# Designing a minibinder against an Algibacter DUF3857 protein

The target is a DUF3857 domain-containing protein from Algibacter, possibly just one domain of it.

Target sequence: MKLTSLLLTLCFSLTVFAQDYHFGKVSKEELQEKFNPLDSSASATYLYKYRKSFYEYVEPSGFRLVTEVHERIKIYNQEGFDYATKTNRLSTSGGSDEEIRNLKAYTYHLVNGKVEETKLSKDGIFKTELSKYTNEYKFTMPDIKPGCIVEYKYRVNSPIYI

Starting 89-residue minibinder: MKSREELIEELRKLAEEYGGELIIVEDEDDENLEEFGEPGLYVVVPFAFNPNAPDAPLRIALPDVDPNDPKSLEKFLEIVERVLRKYMQ

A model of the two together, with the target as the first chain:
Amino acid sequence: MKLTSLLLTLCFSLTVFAQDYHFGKVSKEELQEKFNPLDSSASATYLYKYRKSFYEYVEPSGFRLVTEVHERIKIYNQEGFDYATKTNRLSTSGGSDEEIRNLKAYTYHLVNGKVEETKLSKDGIFKTELSKYTNEYKFTMPDIKPGCIVEYKYRVNSPIYI
Amino acid sequence: MKSREELIEELRKLAEEYGGELIIVEDEDDENLEEFGEPGLYVVVPFAFNPNAPDAPLRIALPDVDPNDPKSLEKFLEIVERVLRKYMQ
């Protein structure tokens, strides 16, 4: 009986920890971490990597598939700096263009014991036509330094017909 | 002209008929703002686009309106009725 109560308590605790990644709530402890304890040679680590899709109907566009992305990445050293650049390839067929919407992105530092943030600005966003069927939407996080955390969220809107 | 309260009740009942709910995102301080992205009117229902696509909710949206304006609610009711009746059987 006491052993079964302990097991239930442990299961409850595990589920609570899995739900703590709210956008913008970057902790001092995450910023203080100097290496990945599961792989000390890692140059960067996804602290959170989330992707969810749902259907949306909005006039006049109609139906679309929405893919929401939220990633939080700890960058330990210069070899990890490539993780601060996100590239999306977007379809542009027949005037039914995929697009990125609602991009929010911040780089976090620990400065004098305080969590400081730097917001991604328009200067870090690059939109390029790769072909008549494909656009590239790329952003590079600002103020990258060893030990920083980058966090971004956005949605990809993919038109669908029927 | 129906009141705001009457229109919300009709929208809520219609959404529930299809296994869903009405969500009103009042302003930039709304607790649902992060999930829905902007103020507006939303109905979320279970949805199956086709047998080869994953089941996922359908979000019927009317963003960028005053959600307390009866005219916005009337427009949204018309949209929701049309979409649900045509596509949800």

The site centres on the target strand running from K52 to V58, with nearby residues including E59, F63, R155 and I162. All structures and outcomes here come from computed comparisons of modelled interfaces, not from measurements.

Each variant is compared with the baseline, the best design so far, initially the starting sequence. Changes are always in the binder; target residues are labelled as such.

## E34K/L58M/I60F

Q: Binder loop residue E34 grazes target F23 and K153. On the binder's third strand, L58 packs against target Y55, E56 and F63, and I60 against target Y57. What does E34K/L58M/I60F do?

A: Computed binding goes down sharply, and no reliable complex emerges. Charge reversal near target K153 or crowding by phenylalanine could be responsible.

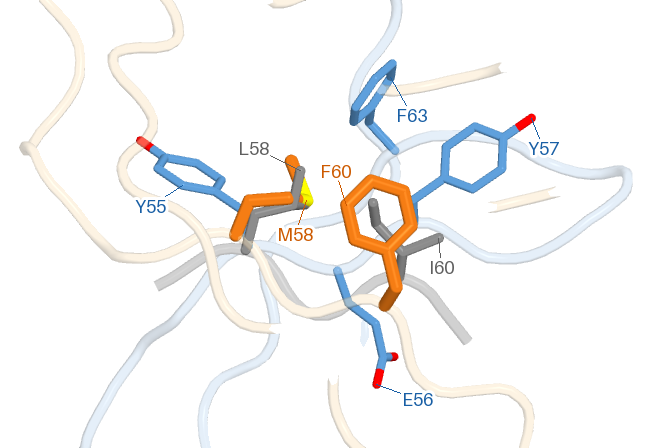
L58M and I60F beside target Y55, E56, Y57 and F63, with old side chains gray, new ones orange and target residues blue. Here and below, any dashes link polar atoms that lie close in one sampled model; the text counts only contacts that most of the models share.

## E34D/L58R

Q: E34D shortens the acid near target K153, while L58R replaces the leucine lying against target Y55 and F63. How does the pair fare?

A: It is predicted to be very damaging, leaving the binder's placement uncertain. A charged arginine probably suits this aromatic patch poorly.

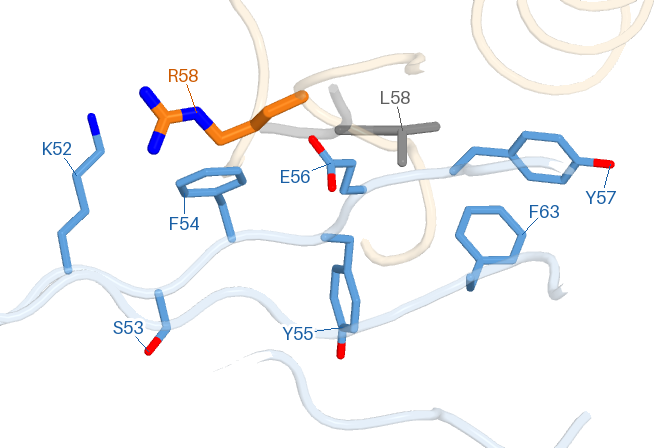
L58R with target K52 through Y57 and F63.

## P54W/P57F/I60E

Q: Binder loop prolines P54 and P57 hydrogen-bond through their backbones to target Y55, and I60 rests on target Y57. What follows from P54W/P57F/I60E?

A: Affinity is expected to fall steeply, with no dependable pose. Losing the prolines may loosen the loop, and glutamate removes a nonpolar surface.

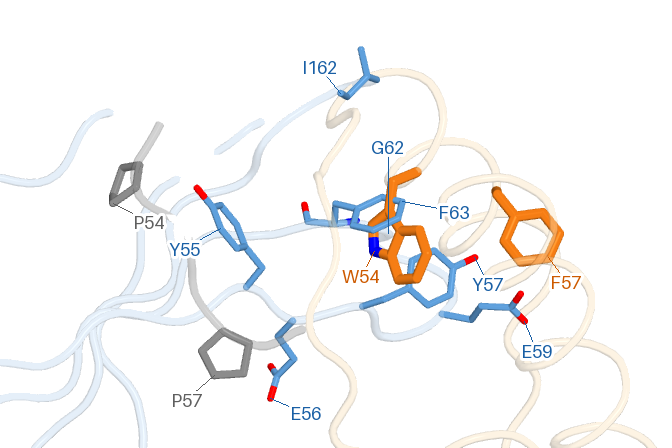
P54W and P57F, laid onto the earlier pose, near target Y55, Y57 and F63.

## L58Y/I79V

Q: L58 meets target Y55, E56 and F63; I79, in the binder's second helix, meets target Y57 and E59. What about enlarging one and shrinking the other with L58Y/I79V?

A: This is predicted to weaken binding greatly, and the docking becomes unreliable. Tyrosine may be too bulky, though valine could also contribute.

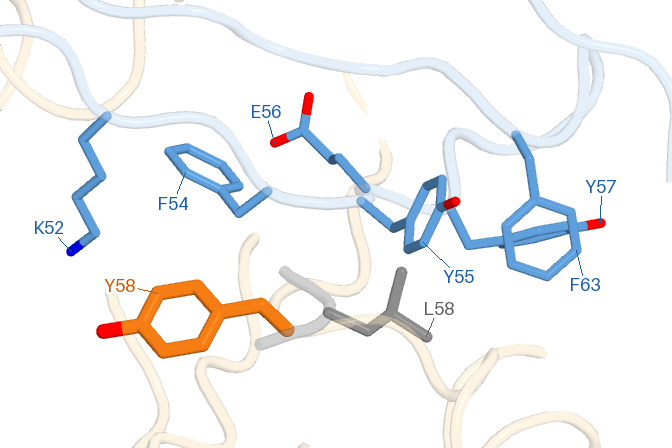
L58Y among target Y55, E56, Y57 and F63.

## P57L/L58M/R59N

Q: P57 pairs with the backbone of target Y55, and L58 packs beside it. R59 pairs with target Y55 and Y57, touches target F54 and lies near the like-charged target R155. What does P57L/L58M/R59N bring?

A: The variant is predicted to be tolerated, without displacing the baseline. Backbone bonds and packing persist, and the charge pairing disappears. Flexible methionine apparently can stand in for leucine.

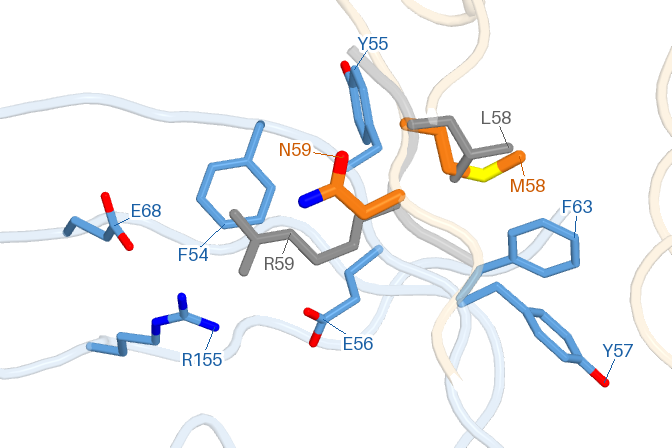
R59N and L58M with target F54, Y55, F63 and R155.

## L58Y/Y87F

Q: L58 and the binder's helix residue Y87 both contact target F63, and Y87 also reaches target I162. What happens with L58Y/Y87F?

A: Computed binding drops heavily, without a credible pose. Since Y87F removes only a hydroxyl, suspicion falls on the recurring L58Y.

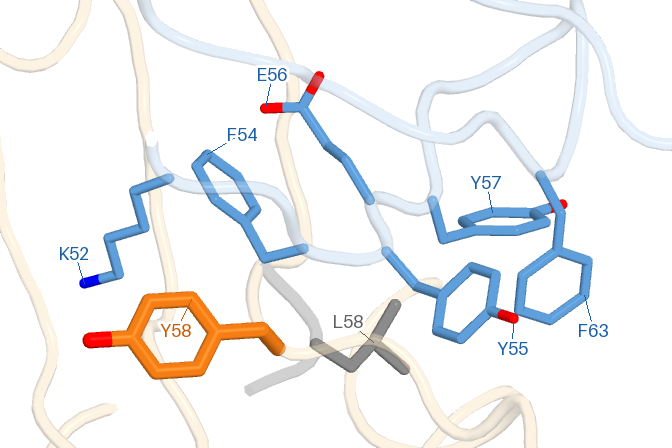
L58Y near target F54, Y55, E56 and F63.

## A56I/I60L/I79R

Q: Binder loop residue A56 touches target Y55, I60 touches target Y57, and I79 touches target Y57 and E59. How does A56I/I60L/I79R compare?

A: Expected affinity is about unchanged, so the baseline stays. I56 spreads over target S53, F54, Y55 and L65, and R79 hydrogen-bonds to the target Y57 backbone. However, L60 only grazes that tyrosine, and binder R59 and A61 lose their backbone bonds to it. Gains plausibly offset losses.

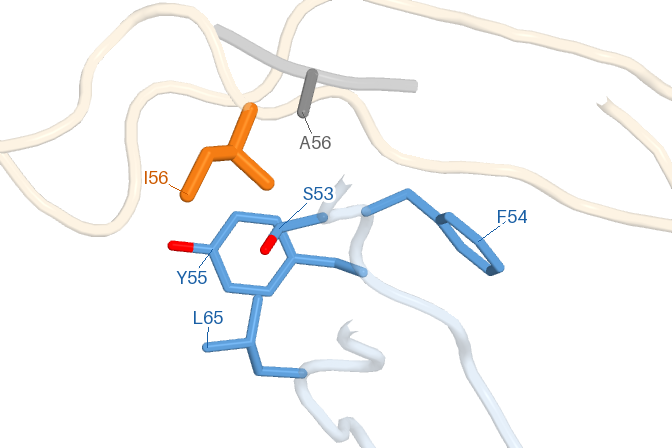
A56I with target S53, F54, Y55 and L65.

## F49V/P57L/I79H

Q: Binder loop residue F49 covers target Y55, I160 and I162; P57 bonds to target Y55; I79 lies against target Y57 and E59. What is the effect of F49V/P57L/I79H?

A: It is expected to reduce affinity greatly. L57 and H79 keep their contacts, but V49 misses target I160, and binder R82 loses its salt bridge to target E59. Valine may cover too little of the hydrophobic patch.

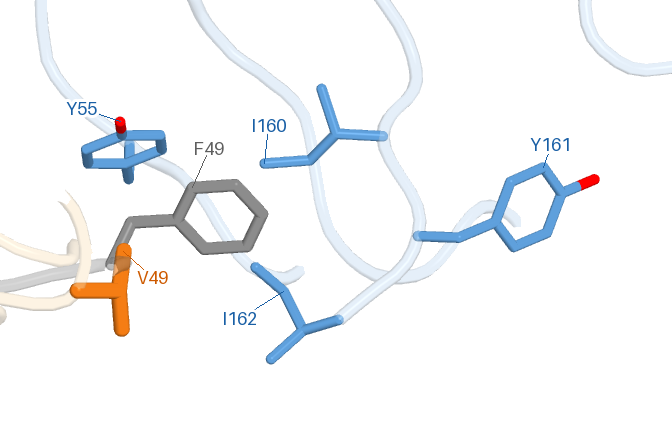
F49V beside target Y55, I160, Y161 and I162.

## F47L/P57R/L58F

Q: Binder loop residue F47, along with P57 and L58, contacts target Y55. Where does F47L/P57R/L58F lead?

A: Computed binding goes down. L47 still touches target Y55 and F58 adds target Y57, but R57 loses its backbone bond and binder F49 loses its packing. A ring at 58 may displace the neighbouring loop, although the other changes could too.

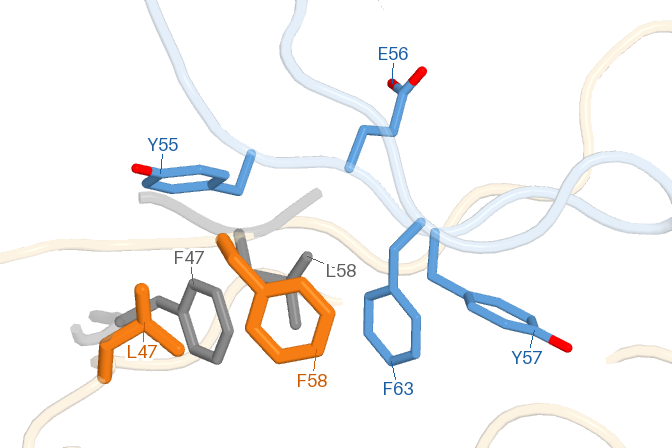
L58F and F47L with target Y55, E56, Y57 and F63.

## A48P/A56T

Q: In the binder's loop, A48 has no steady contact and A56 touches target Y55. What does A48P/A56T do?

A: The pair is predicted to be advantageous and becomes the baseline. T56 packs on target F54 as well as Y55, binder F36 gains a backbone hydrogen bond to target R155, and F49 releases target I160. Threonine may fill space while P48, still without steady contact, stiffens the loop; their contributions cannot be separated.

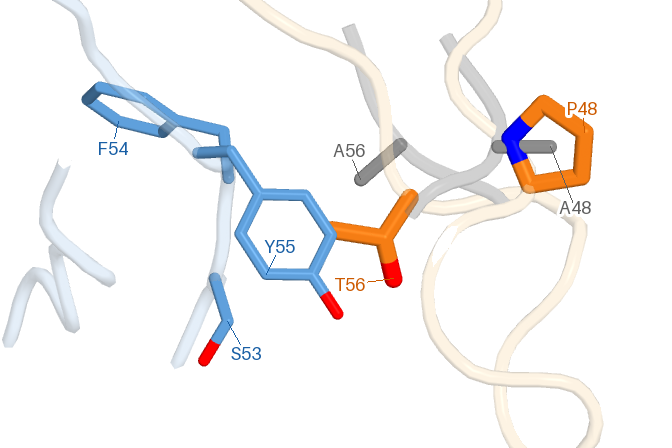
A56T and A48P near target S53, F54 and Y55.

## R59M/V83L

Q: R59 pairs with the target strand near target R155, and the binder's helix residue V83 packs on target Y57. How does R59M/V83L fare?

A: It is predicted to weaken binding substantially. Both residues keep their packing and M59 its backbone bonds, while binder F36 loses its bond to target R155. These contacts explain little; leucine might overfill position 83.

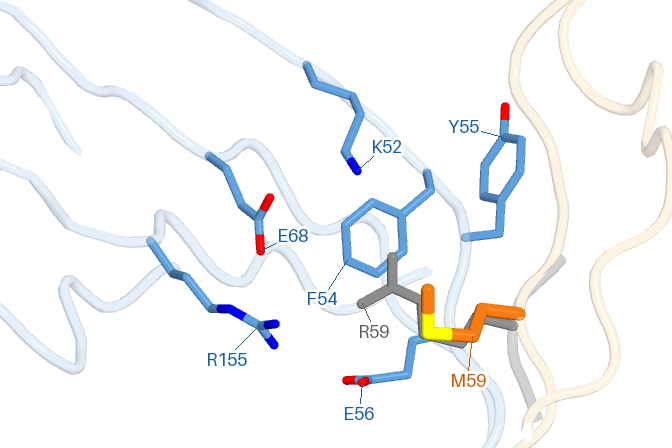
R59M with target K52, F54, Y55 and R155.

## T56L/I79K

Q: T56 lies against target F54 and Y55, and I79 against target Y57 and E59. What comes of T56L/I79K?

A: Affinity is expected to decline. L56 trades target F54 for S53, and K79 only brushes its partners. Binder F47 shifts from target I162 to F63, and binder P63 leaves target V58. Looser packing is a possible cause.

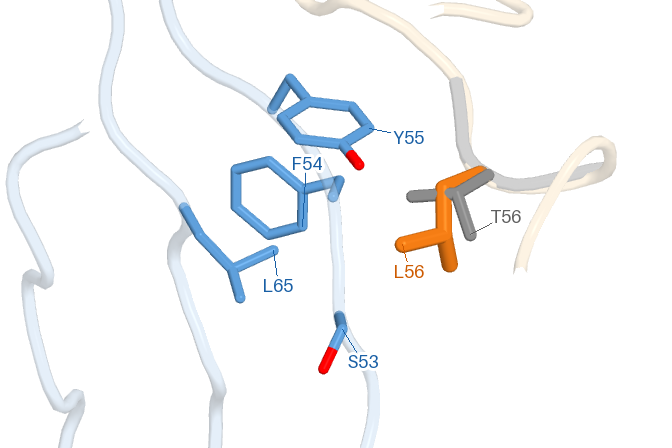
T56L with target S53, F54, Y55 and L65.

## E34D/L58Y

Q: E34 now hydrogen-bonds to target H22, while L58 still packs on target Y55, E56 and F63. What does E34D/L58Y do here?

A: The prediction is severe damage. D34 forms a salt bridge with target K153, but Y58 loses target E56, binder F47 and F49 both leave target Y55, and F49 also leaves target I162. As with phenylalanine, the ring seems to push the loop away.

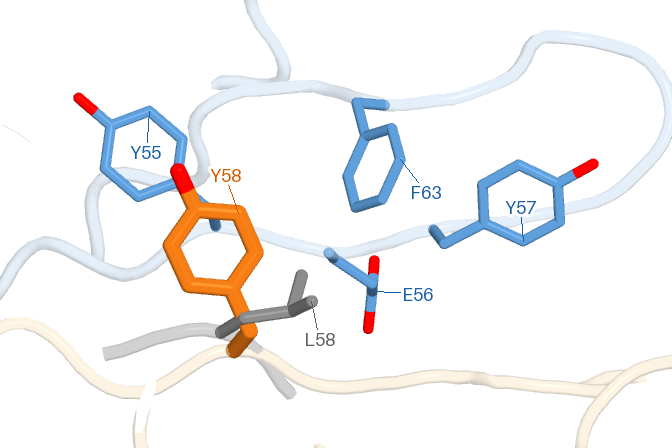
L58Y with target Y55, E56, Y57 and F63.

## N50L/I79N

Q: Binder loop residue N50 skims target Y55, and I79 packs on target Y57 and E59. What results from N50L/I79N?

A: Computed binding falls a long way, and no trustworthy pose remains. Small, polar asparagine may cover the tyrosine poorly, or losing N50 may disturb the loop.

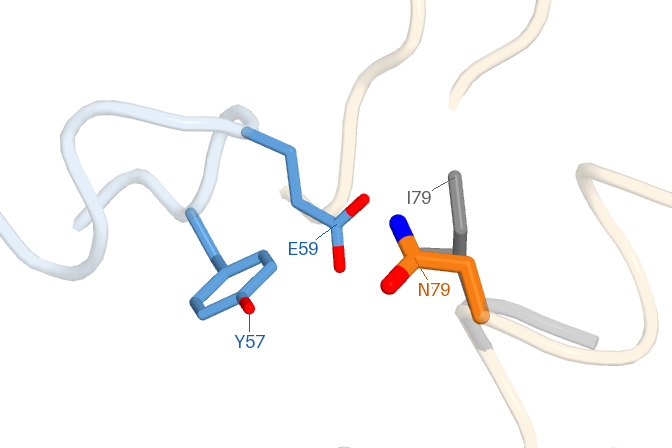
I79N, laid onto the earlier pose, near target Y57 and E59.

## R59N/V83T

Q: R59 touches target F54 and pairs with the target strand; V83 rests on target Y57. How does R59N/V83T compare?

A: It is predicted to be damaging, although packing and backbone bonds survive. R59N appeared in a tolerated variant, so the likelier cause is threonine's polar hydroxyl at a hydrophobic contact.

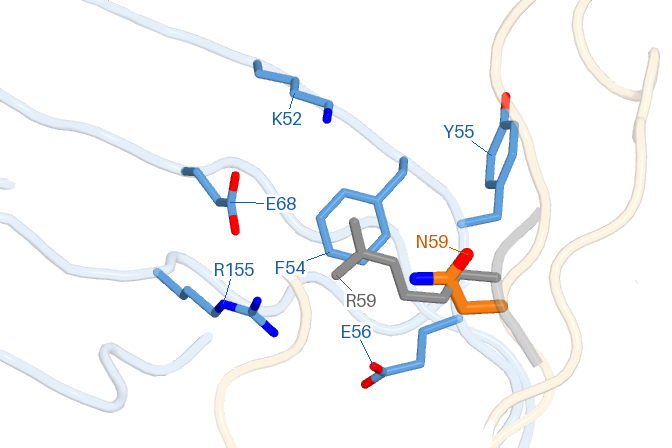
R59N with target K52, F54, Y55 and R155.

## I60M/A61K/I79H

Q: I60 and I79 pack on target Y57, and binder strand residue A61 bonds to its backbone. What happens with I60M/A61K/I79H?

A: Computed binding holds roughly level, and the baseline stands. H79 keeps target Y57, but M60 and K61 make no steady contact. Added packing of binder F47, F49 and T56 on target F63, I160 and S53, respectively, may compensate. This also makes F49V the stronger suspect in F49V/P57L/I79H.

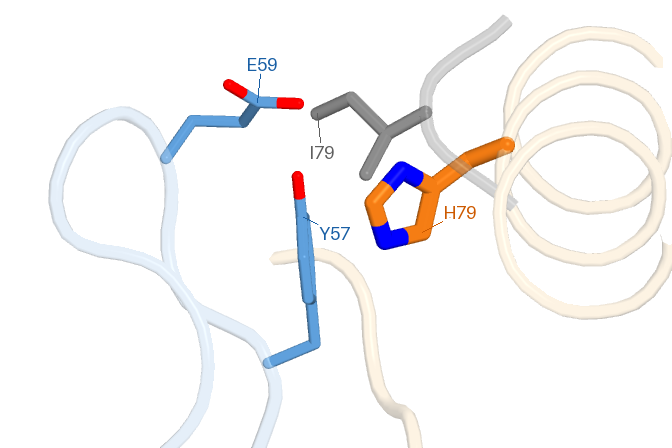
I79H beside target Y57 and E59.

## E38K/P39I/L62M

Q: Binder loop residues E38 and P39 and strand residue L62 have no steady target contact. What does E38K/P39I/L62M do?

A: It is predicted to strengthen binding and becomes the baseline. None of the new residues makes steady contact, and binder F36 loses its bond to target R155. Contacts do not explain the gain, which may reflect the binder's own shape or charge.

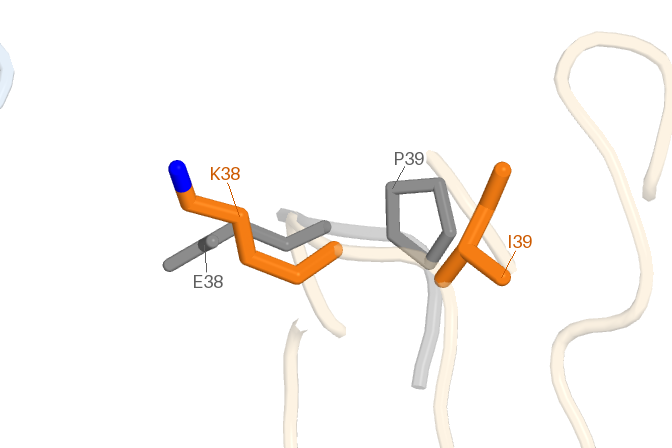
E38K and P39I, with no target residue close enough to draw.

## E34D/A53E/E81K

Q: E34 hydrogen-bonds to target H22 and F23, while A53 in the binder's loop and E81 in its helix lack steady contacts. What about E34D/A53E/E81K?

A: The changes are predicted to be tolerated but are not kept. D34 forms salt bridges with target R64 and R155, though near the like-charged target E56; binder E35 switches from target K52 to R64. E53 and K81 stay out of contact. The acidic loop seems able to swap partners, which points to position 58 in the earlier E34D variants.

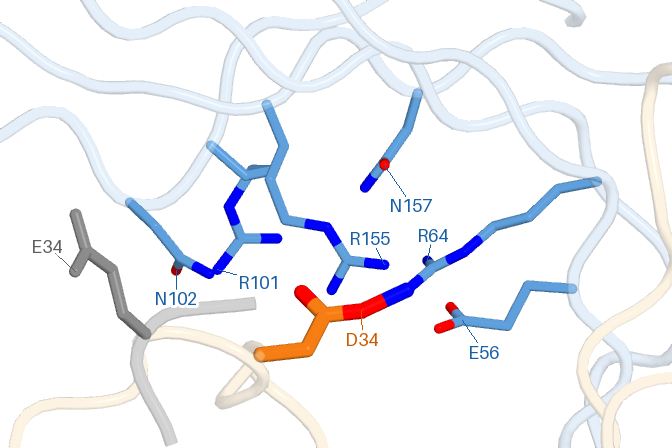
E34D, with the old binder laid onto the new pose, near target E56, R64 and R155.

## What this target wants

The best design overall carries E38K/P39I/A48P/A56T/L62M. It has a confidently modelled interface and is expected to enhance affinity over the start.

Final sequence: MKSREELIEELRKLAEEYGGELIIVEDEDDENLEEFGKIGLYVVVPFPFNPNAPDTPLRIAMPDVDPNDPKSLEKFLEIVERVLRKYMQ

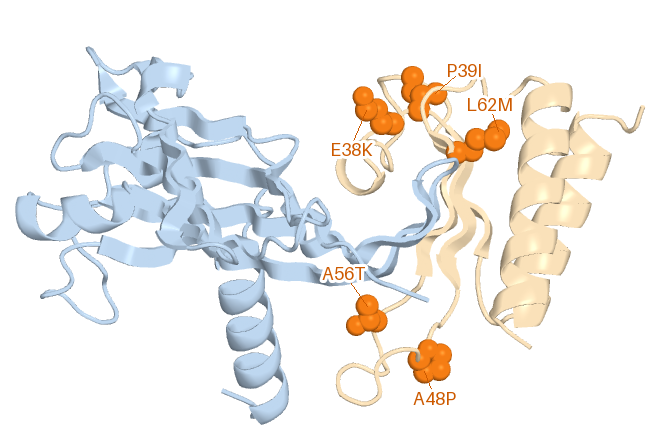
The final complex, with the target pale blue, the binder pale orange and side chains that differ from the start as orange spheres.

The predictions favor a binder strand paired with the target's, through backbone bonds from binder 57, 59 and 61 to target Y55 and Y57. Side chains there can vary, and some pairing can be traded for other contacts.

Hydrophobic packing surrounds this pairing: binder F47 and F49 on target Y55 and I162, T56 on target F54 and Y55, and Y87 on target F63 and I162. Position 58 suits leucine or methionine. Against target Y57, the predictions favor valine at 83 and isoleucine at 79, although histidine and arginine at 79 appear in tolerated variants.

Polar contacts line the edges: binder R82 with target E59, E35 with target K52, and E34 with target H22 and F23.

The predictions argue against rings or arginine at 58, shrinking F49, and leucine or threonine at 83. Every variant combines changes, so these single-position preferences remain inferences.